Side-chain edits at the interface of a minibinder and a Pseudomonas tail terminator

The starting design was a helical minibinder of 65 residues that lay across a largely helical face of its target, a tail terminator protein from Pseudomonas. All structures and binding effects described here were computed predictions, and none was measured.

Target sequence: MPSIQERIVDRAKVLILGAGTLASDRVFRSRTEAITRDMSPAIVIRPNLETTERESQSVDRNQFELSVEILAREDTTTGDAWDQVADLVKVAVHAVLMEEDAFPEADRIQRFYIDWIEDDGDNTAGNCMVRYRFTYLCNTGDLLSGPTIY

Starting design: MSRERRMRFLEELMEDRSASSLYRLLKKNKERVEGNPHLKRVLEDVKEFMEETGEFEEEEEEEES

Co-folded model of the target and the binder:
């Protein structure tokens, strides 16, 4: 059975694939290999960081950061710059991830970071990186199930 | 989705832009927005926000097609 974190990442990919973004089905999980900006626009989902605090004697509070990278290039059909292309993708991604009940495992979801990074030496392409923080509870030492919740 | 939750959702989208800027982005892409229920909902929400706050100057007159 996958961990709560793994279920969140898988669910995020499913939701983004169903969001009808300009990236279409070019939605990839964390890869160290060859996701090139020529696959434009494309979305790469990466786990970034998780921190854990003791909430009570038997319950941990986890804050899991997920990076959503939007790789974009100018659209020669519309004349849109890369950041305008990425911007529309970003809005659609946010719409699906922040829907009520999108993540039953998480108590809270917050977009807390955005950065716009132009490609080296190529102002027609860039990366819009957005990060979401998922807060979820689990029994101490059990990353597979949430606590008994009221 | 409650009105309060929807407004918080919009506030996060507007942290790096104005409501009119978000509205213009969606209007510029109206064909894609009309074919996408998620973007369509965002457009409706930002229009409602702009009406409630009075931010729909000349741009609002170009709202939809």
């Amino acid at each position: 059975m996958p961990s709560i974190q793994e279920r969140i990442v898988d669910r995020a990919k499913v939701l983004i694939l169903g969001a009808g973004t300009l990236a279409s089905d070019r939605v990839f999980r964390s890869r160290t290999e060859a996701i090139t900006r020529d696959m434009s626009p494309a979305i790469v989902i990466r786990p970034n960081l998780e921190t854990t605090e003791r909430e009570s004697q038997s319950v941990d509070r986890n804050q899991f950061e997920l990076s959503v990278e939007i790789l974009a290039r100018e659209d020669t059909t519309t004349g849109d710059a890369w950041d305008q292309v990425a911007d529309l993708v970003k809005v659609a991604v946010h719409a699906v991830l922040m829907e009520e009940d999108a993540f039953p495992e998480a108590d809270r979801i917050q977009r807390f970071y955005i950065d716009w990074i132009e490609d080296d030496g190529d102002n027609t392409a860039g990366n819009c990186m957005v990060r979401y923080r998922f807060t979820y509870l689990c029994n101490t030492g059990d990353l597979l199930s949430g606590p008994t919740i009221y | 989705m409650s009105r309060e939750r929807r407004m918080r959702f919009l506030e996060e989208l507007m942290e790096d832009r104005s409501a009119s800027s978000l509205y213009r982005l969606l209007k510029k892409n109206k064909e894609r927005v009309e074919g996408n229920p998620h973007l369509k909902r965002v457009l409706e929400d930002v229009k409602e926000f702009m009406e409630e706050t009075g931010e729909f100057e000349e741009e609002e007159e170009e709202e939809e097609s």

Binder Phe9, Leu13, Leu22, Leu25, Leu39 and Val42 covered the target helix that carries Leu88, Val91, His94 and Ala95. Around this patch, the binder formed salt bridges with target Asp80, Asp87, Lys90, Glu99 and Arg111, and also reached the target segment from Ala19 to Leu22. Each variant was made from the best design so far, called the baseline, and compared with it.

The first edit, p.Asn36Val, replaced a binder loop residue that hydrogen-bonded to the backbone of target Ala19 and Gly20. Its predicted effect was unfavorable for binding, and it was not kept. The variant could not be placed reliably on the target. A valine side chain cannot form hydrogen bonds, so the loop had probably lost an anchor.

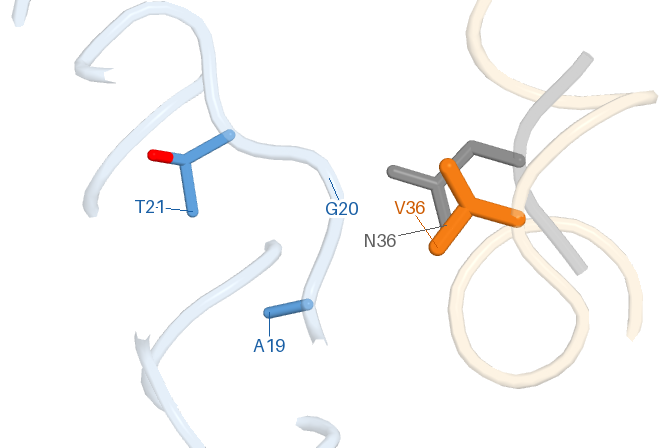
The p.Asn36Val edit, with the old side chain in gray, the new one in orange, and target Ala19, Gly20 and Thr21 in blue. Each close-up shows one of several predicted models, with close polar atoms joined by dashes; the discussion ignores those that don't recur across predictions.

In p.Arg17Trp + p.Leu25Tyr + p.His38Met, the binder's loop arginine had paired with target Asp87 near Lys90, its leucine had rested on target Asp87 and Leu88, and its histidine on target Ala19 and Val96. Judged against the baseline, the combination conferred greatly diminished predicted binding and was discarded. No dependable arrangement of the complex emerged. The new aromatic rings may have crowded the interface, but no single edit could be blamed.

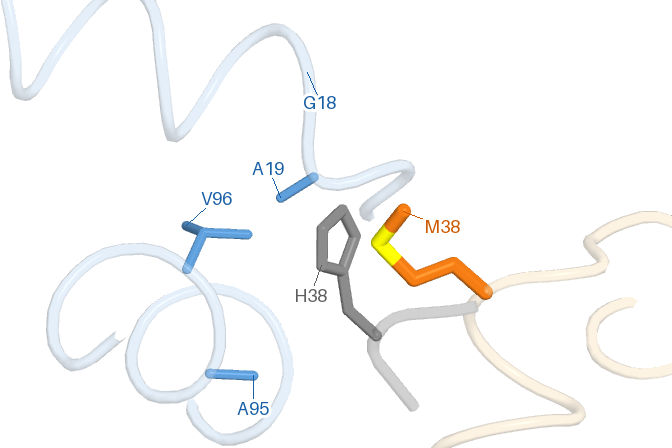
The p.His38Met edit near target Ala19, Ala95 and Val96, with the variant laid onto the earlier design's pose.

The edit p.Arg32Ile fell in the binder's third helix, where arginine lay against target Leu22. This variant was predicted to bind far worse and was dropped. Its position on the target was uncertain. A short, branched side chain may have lacked the reach or the polar end needed beside this target loop.

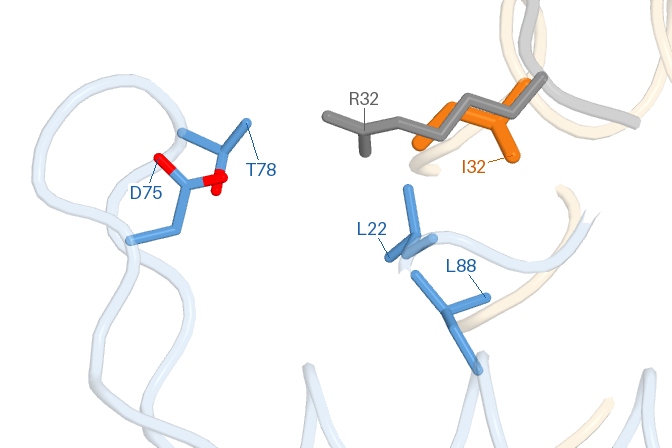
The p.Arg32Ile edit with target Leu22, Asp75, Thr78 and Leu88.

In the binder's fourth helix, p.Leu39Gln replaced a leucine seated on target Leu88, Val91 and Ala92. In short, weaker binding was predicted, and leucine stayed. Glutamine still met target Ala92 and hydrogen-bonded to the backbone of target Leu88, but left Val91. Elsewhere, binder Asp16 gained contact with target Ile114 and Trp116, while binder Arg5 lost target Glu100. The gains apparently did not repay the cost of putting an amide in a hydrophobic site.

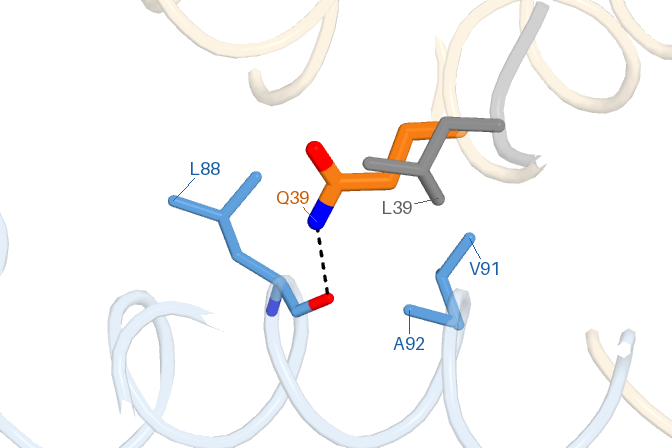
The p.Leu39Gln edit facing target Leu88, Val91 and Ala92.

With p.Arg32Tyr, an aromatic residue took the place of the binder arginine beside target Leu22. The computed effect was about neutral for binding, so the baseline stood. Tyrosine hydrogen-bonded to the backbone of target Gly20 and Leu22 and lay against both, as well as target Leu88. However, binder Leu39 lost target Leu88 and binder Val42 lost target Val91, which may have offset the gain.

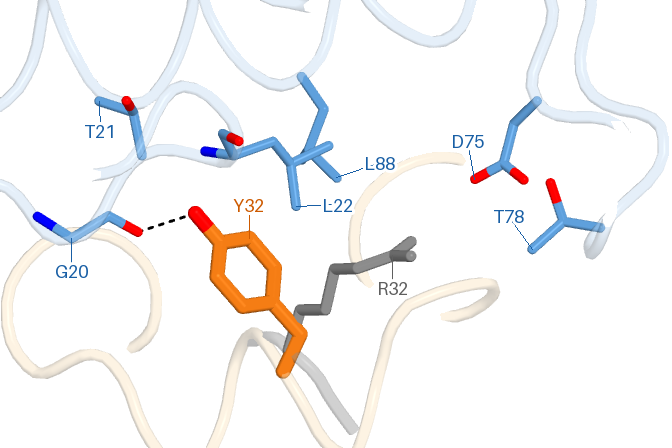
The p.Arg32Tyr edit with target Gly20, Thr21, Leu22 and Leu88.

In the binder's first helix, p.Glu12Ser shortened a residue that leaned on target His94 and made a backbone hydrogen bond to target Arg111. Relative to the baseline, it conferred improved predicted binding and was carried forward. Serine kept the backbone bond and hydrogen-bonded to target His94, although binder Val42 eased away from target Val91. A small hydroxyl group probably suited the histidine better than a long acidic side chain did.

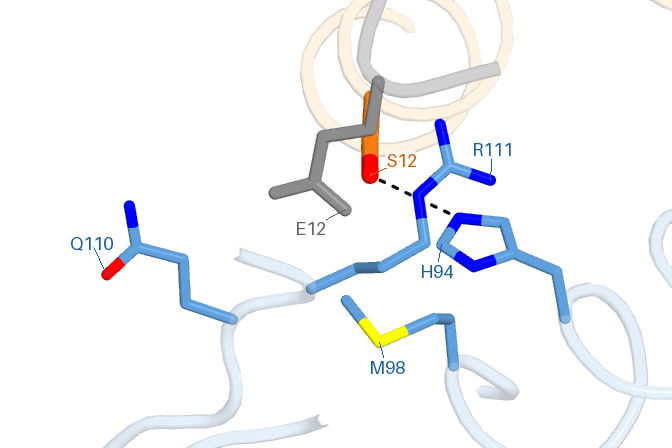
The p.Glu12Ser edit beside target His94, Met98, Gln110 and Arg111.

The edit p.His38Trp enlarged a ring in the binder's fourth helix that touched target Ala19 and Val96. The variant was expected to bind worse, and histidine was retained. Tryptophan preserved those contacts and added target Glu99, so the contacts alone did not explain the decline.

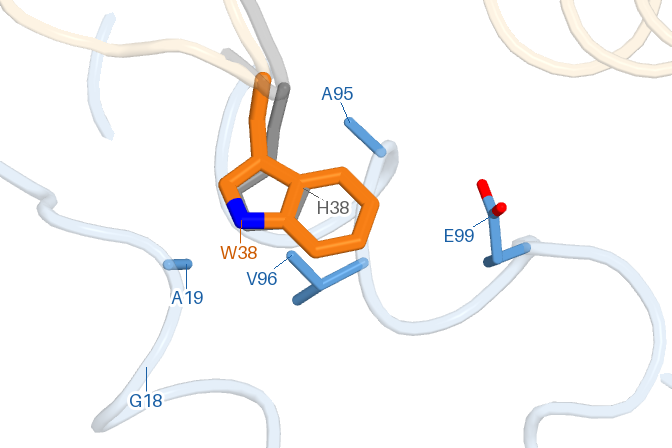
The p.His38Trp edit with target Ala19, Val96 and Glu99.

Next, p.Asn29Tyr changed a binder loop residue that rested on target Leu88. Put briefly, the prediction was for little change in binding, and the edit was not adopted. Tyrosine stayed against that leucine and hydrogen-bonded to target Asp80. Such a bond may have been worth little where water could compete for the same groups.

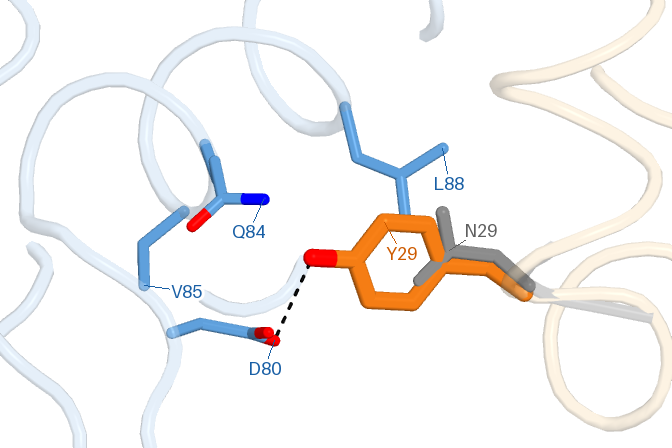
The p.Asn29Tyr edit near target Asp80, Gln84, Val85 and Leu88.

The edit p.Val42Met lengthened a residue of the binder's fourth helix that by then only grazed target Val91 and Ala95. Its modelled effect on binding was unfavorable, leaving the baseline unchanged. Methionine made fuller contact with both, and binder Leu25 also reached target Val91. The added bulk may have disturbed the seating of the helix even as it added contact.

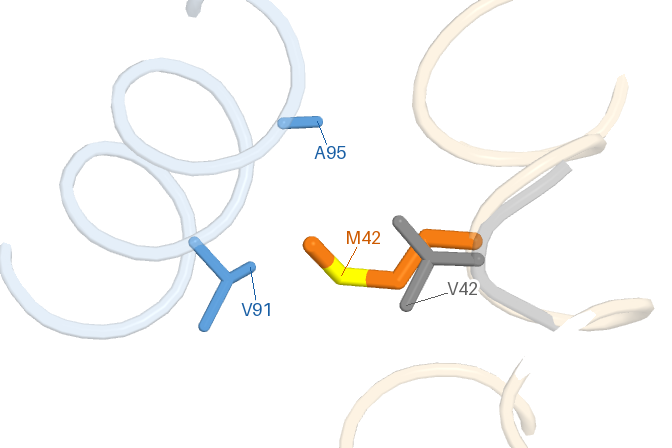
The p.Val42Met edit opposite target Val91 and Ala95.

In p.Leu39Met, an unbranched hydrophobic side chain replaced the binder leucine on target Leu88, Val91 and Ala92. Compared with the baseline, it conferred much weaker predicted binding and was rejected. The model gave no trustworthy placement. Together with the glutamine variant, this suggested that the site depended on the shape of leucine as well as its hydrophobicity.

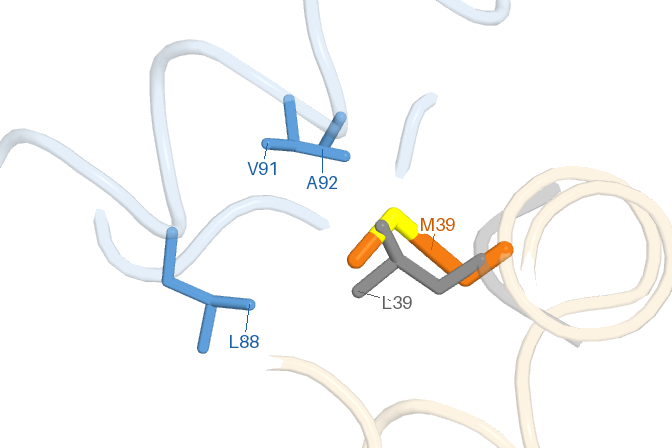
The p.Leu39Met edit with target Leu88, Val91 and Ala92.

The edit p.Arg32Tyr then recurred, in a binder now carrying Ser12, again replacing the arginine against target Leu22. This variant was predicted to bind better and became the baseline. Tyrosine lay on target Leu22 and hydrogen-bonded to the backbone of target Gly20 and Leu22, plausibly securing that loop. No contacts were lost elsewhere this time, which may explain the difference from its earlier neutral result.

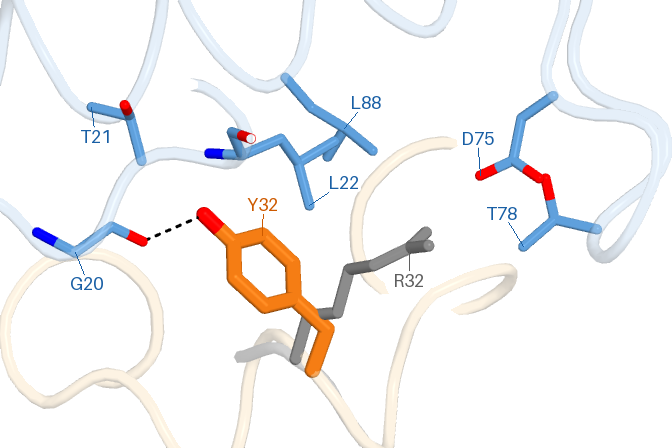
The p.Arg32Tyr edit beside target Gly20, Thr21, Leu22 and Leu88.

With p.Val42Phe, a rigid ring replaced the binder valine that lightly brushed target Val91 and Ala95. In brief, far worse binding was expected, and valine remained. No bound arrangement could be assigned with confidence. Taken with the methionine result, this implied that there was little spare room at this position, despite the light contact.

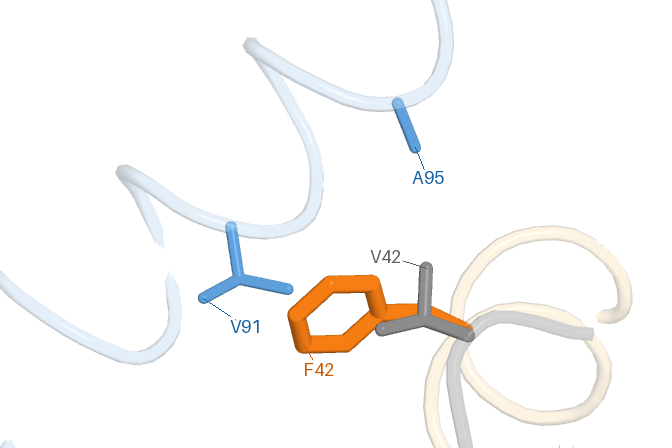
The p.Val42Phe edit facing target Val91 and Ala95.

The edit p.Ser18Asp added a charge at a binder loop position with no lasting target contact. The predicted effect on binding was roughly neutral, and it was not carried forward. Aspartate likewise found no partner. Binder Arg17 settled against target Asp87 and binder Leu25 against target Gln84, but binder Asp16 came near the like charge of target Asp87, so these shifts may have cancelled.

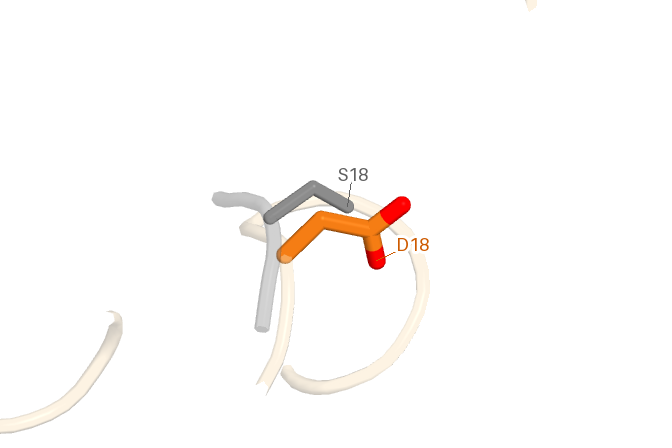
The p.Ser18Asp edit, with no target residue near enough to be drawn.

In the same binder loop, p.Arg17Met removed an arginine that formed a salt bridge with target Asp87 while lying near the positive charge of target Lys90. Set against the baseline, it conferred improved computed binding and was adopted. Methionine rested on target Asp87, and binder Leu25 gained target Gln84. Relief of charge repulsion by a slender, neutral side chain probably outweighed the lost salt bridge.

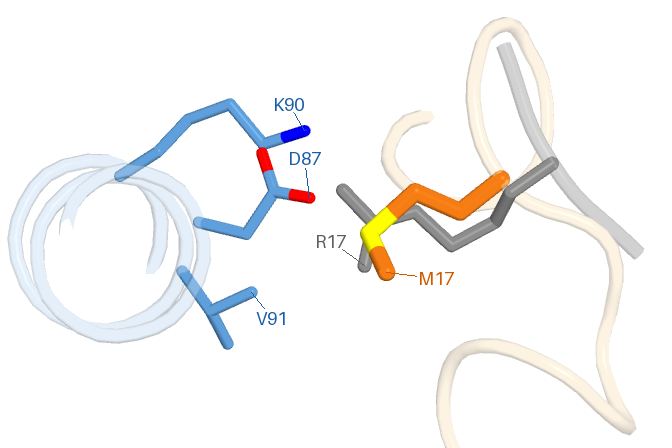
The p.Arg17Met edit with target Asp87, Lys90 and Val91.

The next variant was p.Glu11Lys + p.Ser12Glu + p.Tyr32Arg. Binder Glu11 had no regular partner, Ser12 hydrogen-bonded to target His94 and Arg111, and Tyr32 to the backbone of target Gly20 and Leu22. The variant was modelled as binding far worse and was set aside. Lys11 made no stable contact, Glu12 kept only the backbone bond to target Arg111, and Arg32 merely lay on target Leu22. Binder Met17, Leu25 and Asn29 also lost contacts, though binder Leu22 gained target Val91. Reversing two earlier gains was the likely cause, but the lysine was not tested alone.

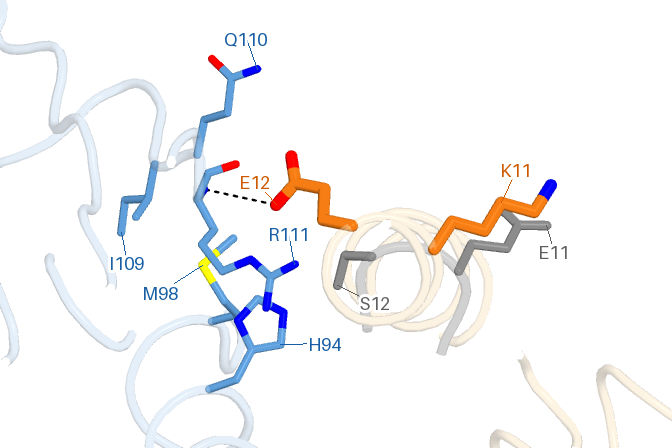
The p.Glu11Lys and p.Ser12Glu edits near target His94, Met98, Gln110 and Arg111.

The combination p.Leu22Gly + p.Lys28Ile + p.Leu39Pro altered the binder's second and fourth helices. Binder Leu22 had skimmed target Val91, Lys28 had paired with target Asp80, and Leu39 had covered target Val91 and Ala92. In sum, much poorer binding was predicted, and the baseline held. The complex had no reliable geometry. Glycine and proline tend to destabilize helices, and isoleucine cannot form a salt bridge, so any of the edits could have contributed.

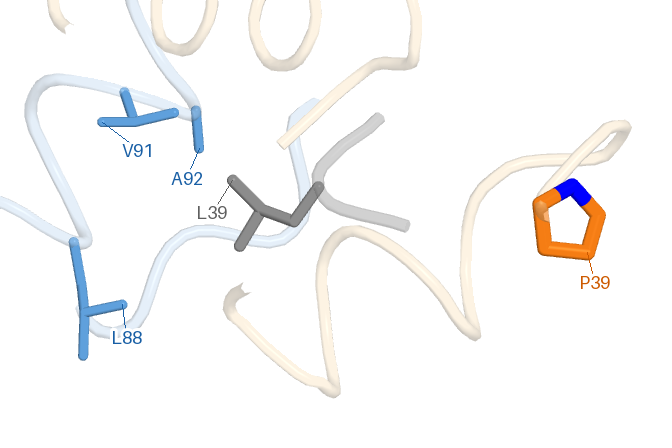
The p.Leu39Pro edit with target Leu88, Val91 and Ala92, the variant being laid onto the earlier design's pose.

In p.Phe9Arg + p.Glu31Asp + p.Phe56Leu, only binder Phe9, in the first helix, had been in steady contact, touching target His94, Ala95 and Met98. The computed effect was favorable for binding, and all three edits entered the baseline. Arg9 kept that packing, added backbone-mediated hydrogen bonds with target His94 and Ala95, and formed a salt bridge with target Glu99. Binder Asp31 and Leu56 remained unengaged. Binder Met1 and Leu22 gained contacts, whereas Ser12 lost its bond to target His94, Met17 loosened from target Asp87, and Leu25 left target Gln84. Arginine offered a plausible explanation, with a nonpolar stem and a charged tip, but its contribution was not isolated.

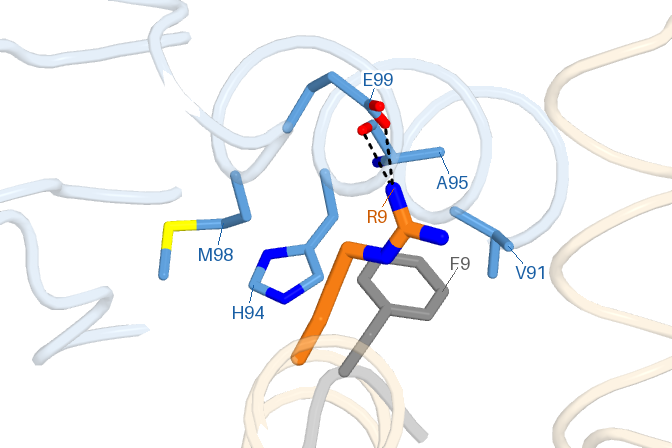
The p.Phe9Arg edit with target His94, Ala95, Met98 and Glu99.

The edit p.Met17Phe replaced the binder's loop methionine, now in only glancing contact with target Asp87, Lys90 and Val91. Judged against the baseline, it conferred diminished predicted binding and was not kept. Phenylalanine pressed more closely on those residues. A rigid ring may have suited this charged edge less well than a flexible chain.

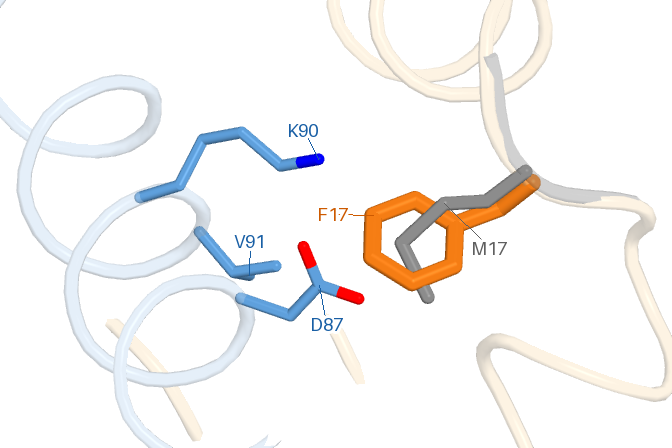
The p.Met17Phe edit beside target Asp87, Lys90 and Val91.

In the binder's second helix, p.Lys28Phe replaced the lysine that formed a salt bridge with target Asp80. The variant was predicted to bind far worse and was discarded. Phenylalanine found no consistent partner, and the binder sat differently on the target, suggesting that the charge pair had helped to set its orientation.

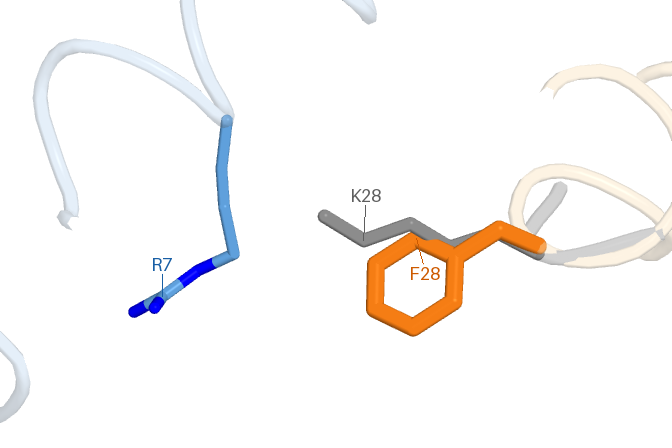
The p.Lys28Phe edit near target Arg7, with the old binder laid onto the new pose.

The best design overall was therefore p.Phe9Arg + p.Glu12Ser + p.Arg17Met + p.Glu31Asp + p.Arg32Tyr + p.Phe56Leu. Its predicted binding was far better than that of the starting design, and its interface was modelled with confidence.

Final design: MSRERRMRRLESLMEDMSASSLYRLLKKNKDYVEGNPHLKRVLEDVKEFMEETGELEEEEEEEES

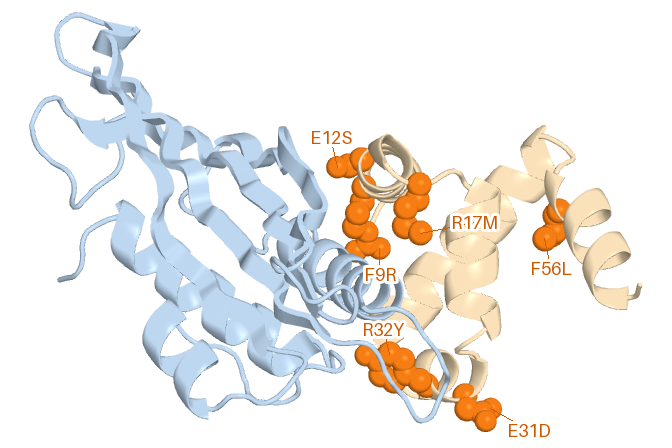
The whole final complex, with the target in pale blue, the binder in pale orange, and side chains that differ from the start as orange spheres.

Overall, the predictions favored a closely fitted hydrophobic center over target Leu88, Val91 and Ala92, supplied by binder Leu13, Leu22, Leu25, Leu39 and Val42. Around it they favored polar anchors: binder Asn36 and Tyr32 on the target backbone between Ala19 and Leu22, and binder Lys28 opposite target Asp80. Binder Asp16, never edited, paired with target Lys90 and Arg111. A small polar side chain was preferred at binder position 12, a flexible neutral one at 17, and histidine at 38. Arginine at 9, reaching target Glu99, was supported only as part of a combination.

The predictions disfavored replacing binder Leu39, enlarging Val42 or His38, placing an aromatic ring at position 17, and exchanging the polar side chains at 28, 32 or 36 for purely hydrophobic ones. Extra contact alone was a poor guide, since several larger side chains touched more of this target yet were predicted to bind it less well.